Substitutions in a nanobody designed against a glyoxalase-family protein

The target was a glyoxalase/fosfomycin resistance/dioxygenase domain-containing protein.

Target sequence: MQHLSNWIEIPVKDLPRAKKFYAQLFKAEFFDMKMGPLQYALFPTKDQYNSGALVQGDGYEPAQNGLLVYLNGGDDLNDILKQVKKSGGKVVMDKTFMGEEAGHVGIFIDTEGNRLGLQSMK

Starting nanobody, numbered sequentially along the chain: EVQLVESGGRLVRTGGSLRLSCAASGSTSSINVMGWFRQAPGKEREVVALIRMFTGSTWHADFVKGRFTISRDNAKNTVYLQMNSLKPEDTAVYYCAAMGVARNKMYWGQGTQVTVSS

Folding the sequences together gives this model.
């Protein structure tokens, strides 16, 4: 098994709002796919091993509890956390050193109410 | 590659019933959602019903709810649309569609004509 995750779906209530938030965090240019009421905004997949989408539709409910996914924090996840504050999200754990093997982590709430982590080595 | 082939479209009378079939072939394991769309002459294509391939959960547009039912044959990669209580306004070309979100692909069949006479 090369990676634990093959596909990640982030549930959203307002896809335009969520797309703006995540585009500002990750500088993402989404690929939109719509099939009736089911709407996807796909994260860029150019060198994909771990990919995902923002999804609006029946059965996709944002939540602050349950599963916690740590997204790629880039070179320094603090750059993303600063953008979270500017873009209408909430930082609930500031950048925290977890040791040489784990690097740094942080946690935020997105504009939809999801709780997500970030991890970077620096 | 995914290929979709519809069948079953024909002329029926108002109040009649019809079952459409869509056979999917090729790399079908990458398909997350399948569904039926329709397009009447001079109108935009509209979604009729969807089925999520992993869960089997379904969705139907309000204008067909209670009359049309989407289903899947798990053994044959075939999706069906059972159409009951047909009305003249249901006259359209019906298209099977599949969404492969992991590959950023939408697949469409050639369409099958349904004509409902008064």

Every structure and every verdict on binding below came from computation, not from experiment.

Round 1. With N104R in CDR3, the nanobody was far superior to the starting design by the score. The start had no reliable pose, whereas R104 lay against target F31 and L42 and hydrogen-bonded to the backbone of target F43. Arginine probably suited this site because its long stem can cover hydrophobic side chains while its tip reaches a backbone carbonyl. This variant became the baseline.

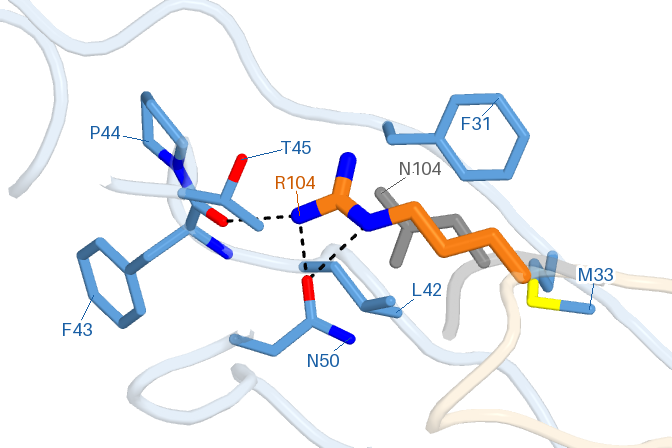
N104R near target F31, L42 and F43, with the old side chain gray, the new one orange and target residues blue. Throughout, dashed lines are the polar contacts of just the one model drawn; the text follows the consensus of the predictions, so the two can differ.

Round 2. The CDR3 substitution A97L was expected to hurt greatly. Binder A97 had only grazed target M35, and with leucine the nanobody could no longer be placed with confidence. There may have been too little room for a bulky side chain at the base of the loop. Alanine stayed.

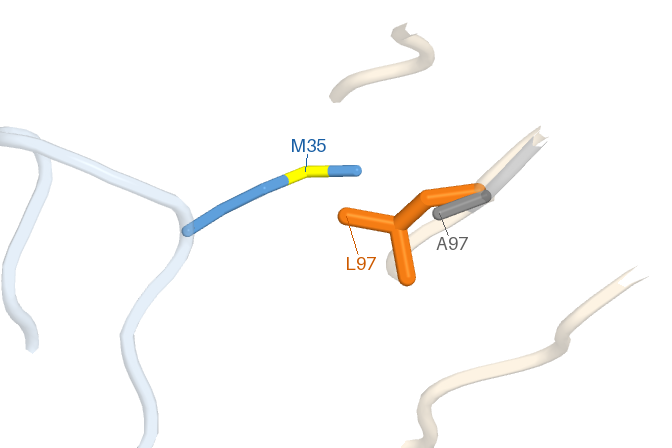
A97L beside target M35, with the variant laid onto the earlier pose.

Round 3. A97S, at the same position, performed about level with the baseline in silico. Serine brushed target M35 as alanine had, and binder V101 gained a contact with target L42. Taken with the leucine result, this suggested that small size mattered more here than polarity. The substitution was not carried forward.

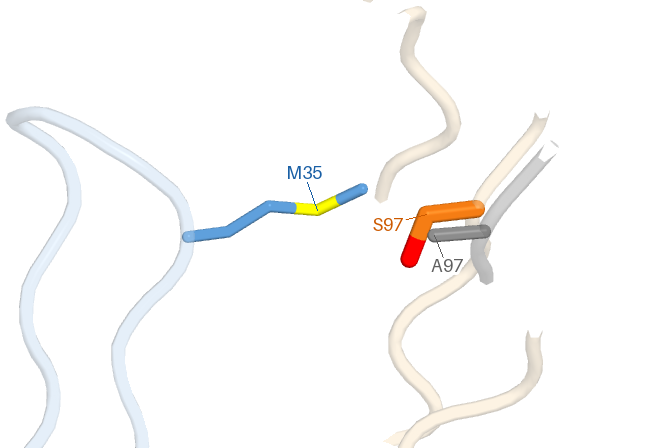
A97S beside target M35.

Round 4. A variant combining V33F in CDR1 with M99A in CDR3 was expected to be a much weaker binder. In the baseline, V33 rested against target M35 and L38, while M99 lay among target M33, K34, M35 and Y40. The variant had no dependable pose. Phenylalanine may have crowded its site, or alanine may have left a cavity, but the effects could not be separated. Both were dropped.

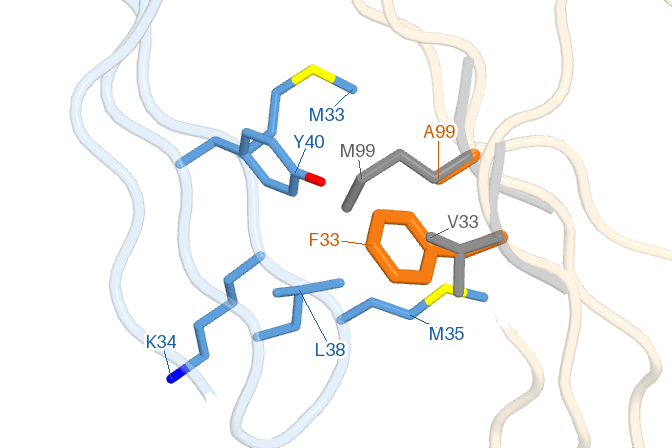
V33F and M99A overlaid on the earlier pose, with target M33, K34, M35, L38 and Y40.

Round 5. The CDR3 pair A102H and R104Y severely underperformed in silico. The backbone of binder A102 had hydrogen-bonded to target N50, and R104 had engaged target F31, L42 and F43, but now no trustworthy pose emerged. Tyrosine may have been unable to reproduce arginine's backbone bond, although the histidine could also have been responsible. The baseline stood.

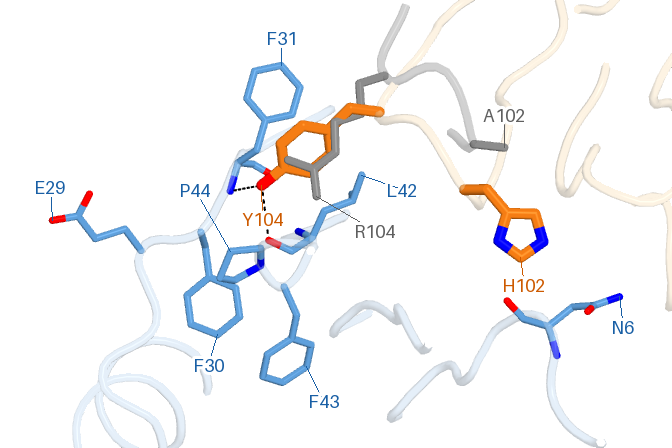
R104Y and A102H with target N6, F31, L42, F43 and their neighbours.

Round 6. Together, R52P in CDR2 and A98V in CDR3 were far inferior by the score. Binder R52 had leaned on target L38, which proline scarcely reached, while V98, like A98, only skimmed target M35. Binder N32 also lost its hydrogen bond to target Y40, and M99 its contact with target K34. These wider losses suggested that the loops had shifted, whether from proline's rigidity or valine's branching. Neither substitution was kept.

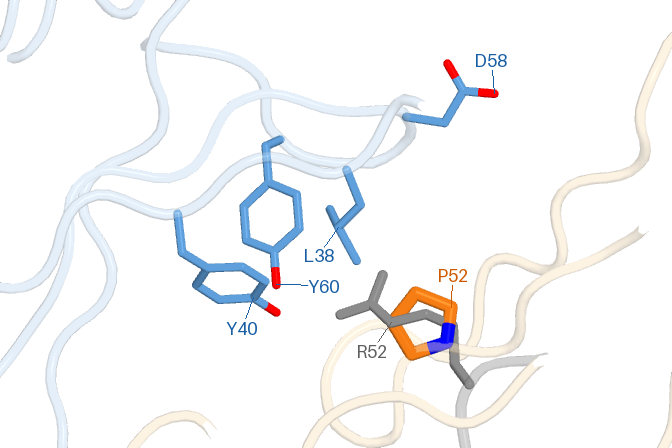
R52P with target L38, Y40, D58 and Y60.

Round 7. R52D alone was expected to make a far weaker binder. Where arginine had contacted target L38, aspartate left the whole pose uncertain. A short, negative side chain would cover leucine poorly and might be repelled by the nearby target D58. Arginine was retained.

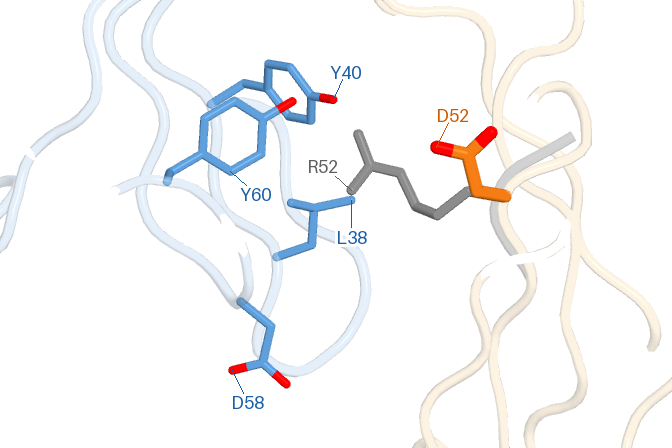
R52D superimposed on the earlier pose, near target L38, Y40, D58 and Y60.

Round 8. Pairing L50Y in CDR2 with A102R in CDR3 gave a design that outperformed the baseline in silico. L50 had touched only target M35, whereas Y50 also covered target P37 and L38, as a broad ring can. R102 exchanged alanine's backbone bond to target N50 for a hydrogen bond to the backbone of target N6, and lay against target W7 and Y49. Binder V101 gained contact with target L42, although N32 lost its bond to target Y40. Either larger side chain could have supplied the benefit, and both entered the baseline.

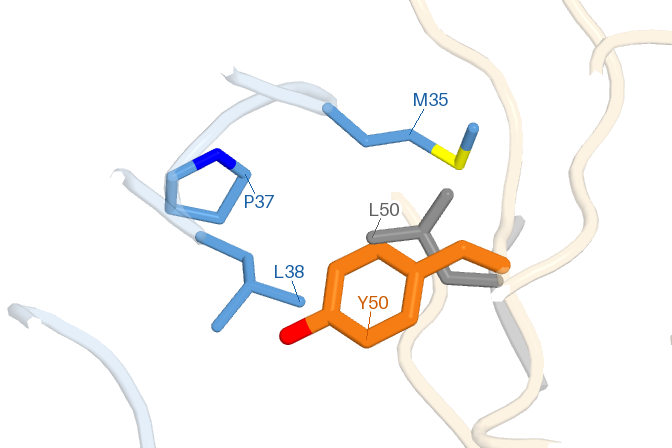
L50Y with target M35, P37 and L38.

Round 9. By the score, V101Y in CDR3 was inferior. Tyrosine preserved valine's contacts with target W7, Y40 and L42 and added a hydrogen bond to that tryptophan, while binder A97 gained contact with target M35. The contacts therefore did not explain the decline. Valine remained.

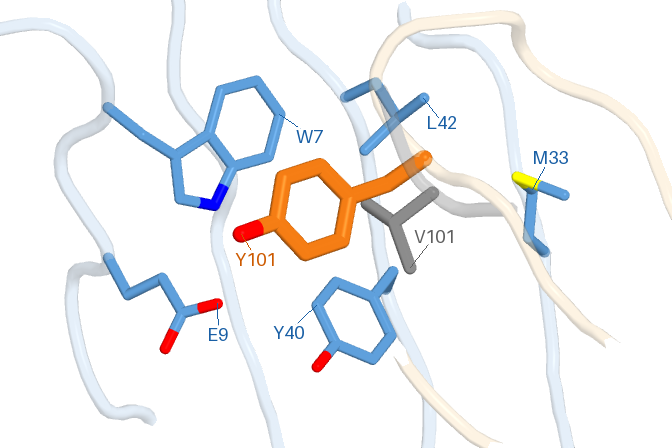
V101Y among target W7, E9, M33, Y40 and L42.

Round 10. M99N in CDR3 was expected to hurt. Methionine had spanned target M33, K34, M35 and Y40, but asparagine nestled only against M33 and hydrogen-bonded to the K34 backbone. Elsewhere, binder N32 regained its bond to target Y40, and binder A97 and V101 met target M35 and M33, respectively. These gains apparently could not replace a long, flexible hydrophobic side chain, and the baseline kept methionine.

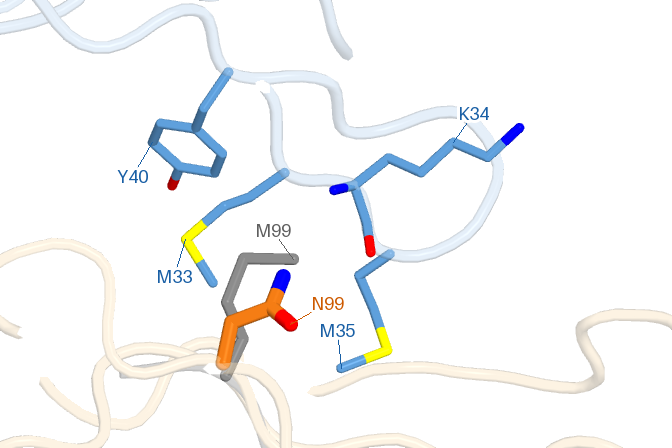
M99N with target M33, K34, M35 and Y40.

Round 11. The R104V variant underperformed by a wide margin in silico. Valine still touched target F31 and L42, and also N50, but lacked arginine's bond to the target F43 backbone. Neighbouring CDR3 contacts changed too: R102 formed a backbone-to-backbone bond with target N50, R103 engaged target Q48 and Y49, and V101 lost target L42. Hydrophobic contact alone thus seemed insufficient at position 104, where arginine's reach and hydrogen bond may have anchored the loop. R104 was kept.

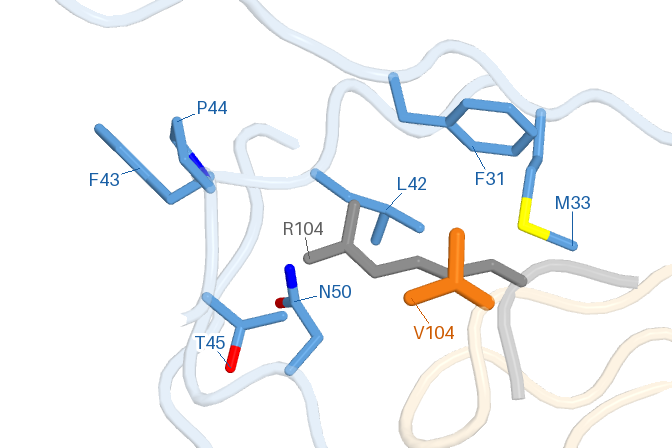
R104V near target F31, L42, F43 and N50.

Round 12. M53V in CDR2 and V101L in CDR3 were together expected to make little difference. Neither residue at binder position 53 had a persistent target contact. L101 kept valine's contacts with target W7 and Y40 but not L42, suggesting that another aliphatic side chain could serve against these rings. The baseline was unchanged.

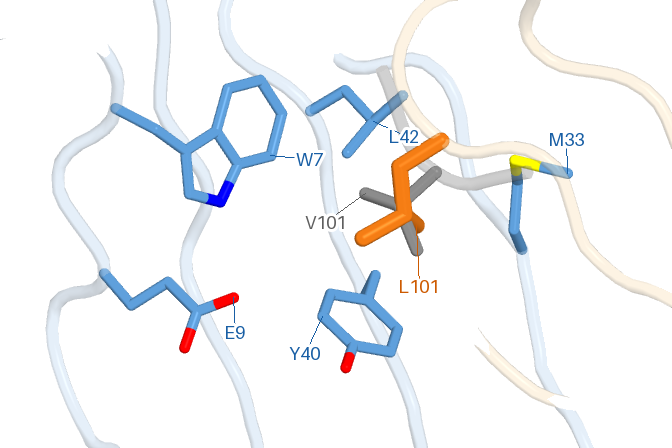
V101L among target W7, E9, M33, Y40 and L42.

Round 13. The score rated R52K in CDR2 about equal to the baseline. By this stage, R52 contacted target L38 and Y60 and hydrogen-bonded to target Y60 and the D58 backbone. Lysine retained the interactions with L38 and D58 while giving up Y60. Set beside proline and aspartate, this implied that length and positive charge mattered more than the bond to tyrosine. Arginine stayed in place.

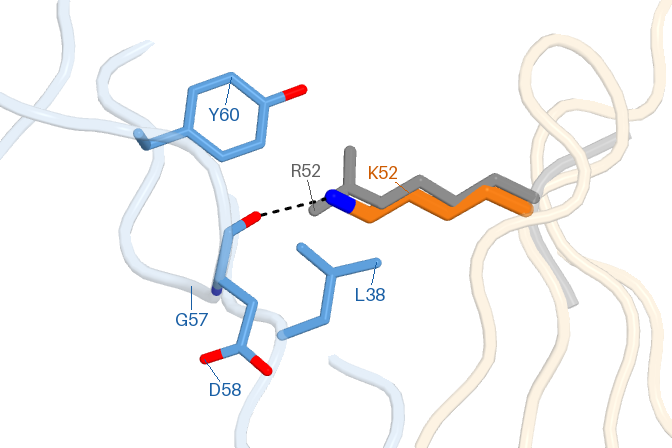
R52K with target L38, G57, D58 and Y60.

Round 14. The CDR3 substitutions G100A and M106Y were jointly expected to help. A100, like glycine, made only glancing contact with target M33. Y106 maintained methionine's contact with that residue and added a hydrogen bond to the backbone of target K34. The new bond may have contributed, and alanine may have stiffened the loop, but neither substitution was tested alone. Both were carried forward.

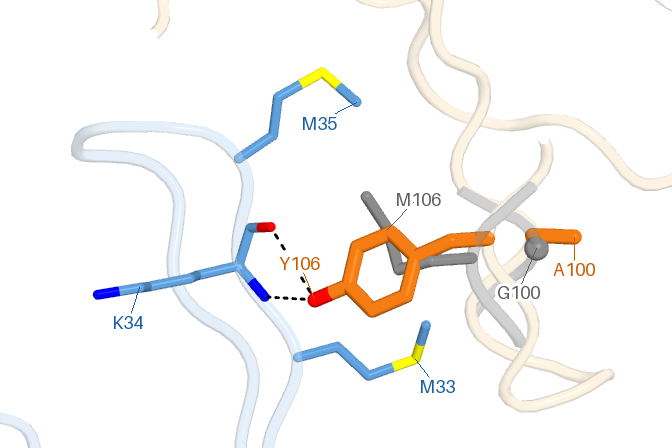
M106Y and G100A beside target M33, K34 and M35.

Round 15. With Y50L in CDR2 and R102F in CDR3, the design was expected to be a weaker binder. L50 held target M35 but gave up P37 and L38. F102 still met target W7, but a bond from its backbone to target N50 replaced arginine's bonds to the backbones of target N6 and Q48. Binder Y106 gained contact with target K34, while R52 lost its bond to target Y60. Reduced coverage and lost hydrogen bonds were both plausible causes, and the pair was set aside.

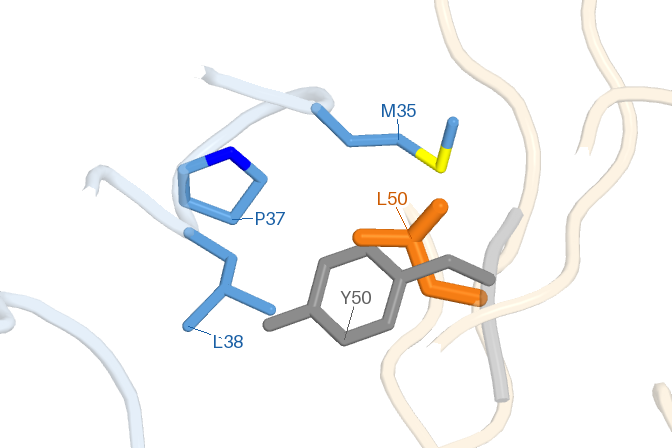
Y50L with target M35, P37 and L38.

Round 16. G35V in CDR1 combined with Y50A in CDR2 was greatly inferior by the score. Binder V35 pressed against target M35, which glycine had hardly reached, but A50 retained only target P37, losing M35 and L38. Binder V33 also lost target M35, although binder A97 and Y106 gained it and Y106 added contact with target K34. Removing the ring probably cost useful surface, but crowding by valine could not be excluded. Neither substitution was adopted.

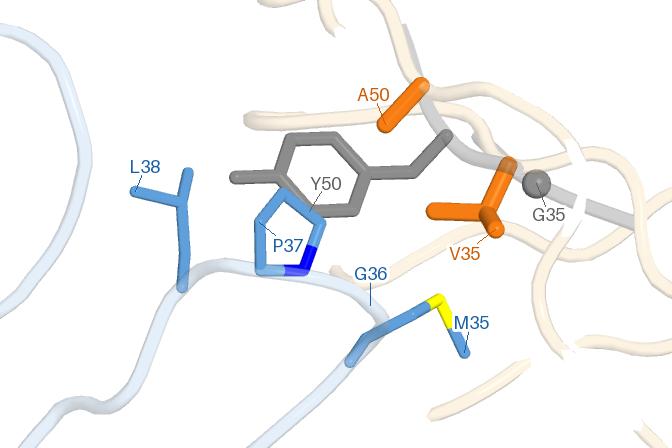
Y50A and G35V near target M35, G36, P37 and L38.

The best design was the baseline set in round 14, carrying L50Y, G100A, A102R, N104R and M106Y. It had a confidently predicted interface and far outperformed the start in silico.

Final sequence: EVQLVESGGRLVRTGGSLRLSCAASGSTSSINVMGWFRQAPGKEREVVAYIRMFTGSTWHADFVKGRFTISRDNAKNTVYLQMNSLKPEDTAVYYCAAMAVRRRKYYWGQGTQVTVSS

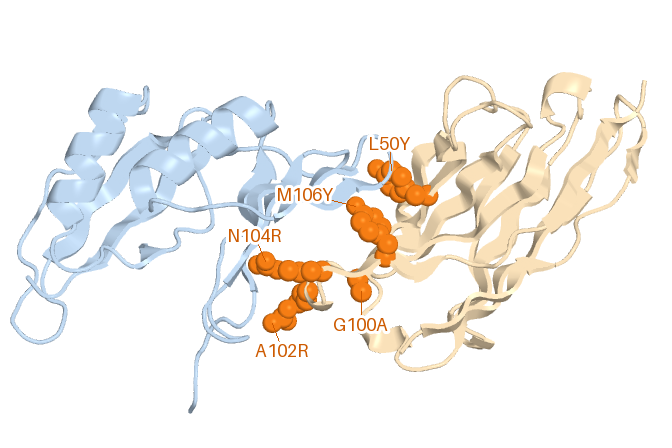
The whole final complex, with the target pale blue, the binder pale orange and side chains that differ from the start as orange spheres.

The predictions favored a binder that covered the target's hydrophobic strand residues and hydrogen-bonded to nearby backbone. In CDR3, the clearest preferences were arginine at 104, crossing target F31 and L42 to the F43 backbone, and methionine at 99, against target M33, K34, M35 and Y40. An aliphatic residue suited binder position 101, beside target W7 and Y40, and a long, positive one suited position 52, near target D58 and Y60.

Support for binder Y50 over target M35, P37 and L38, for R102 against target W7, and for Y106 at the target K34 backbone came only from paired substitutions, as did that for A100. Binder N32, V33, F37, V47 and W59 completed the modelled interface.

The predictions disfavored leucine at binder position 97, aspartate at 52, asparagine at 99, tyrosine at 101 and valine at 104, along with both pairs that shrank Y50. Extra contacts elsewhere did not make up for shortening M99 or R104.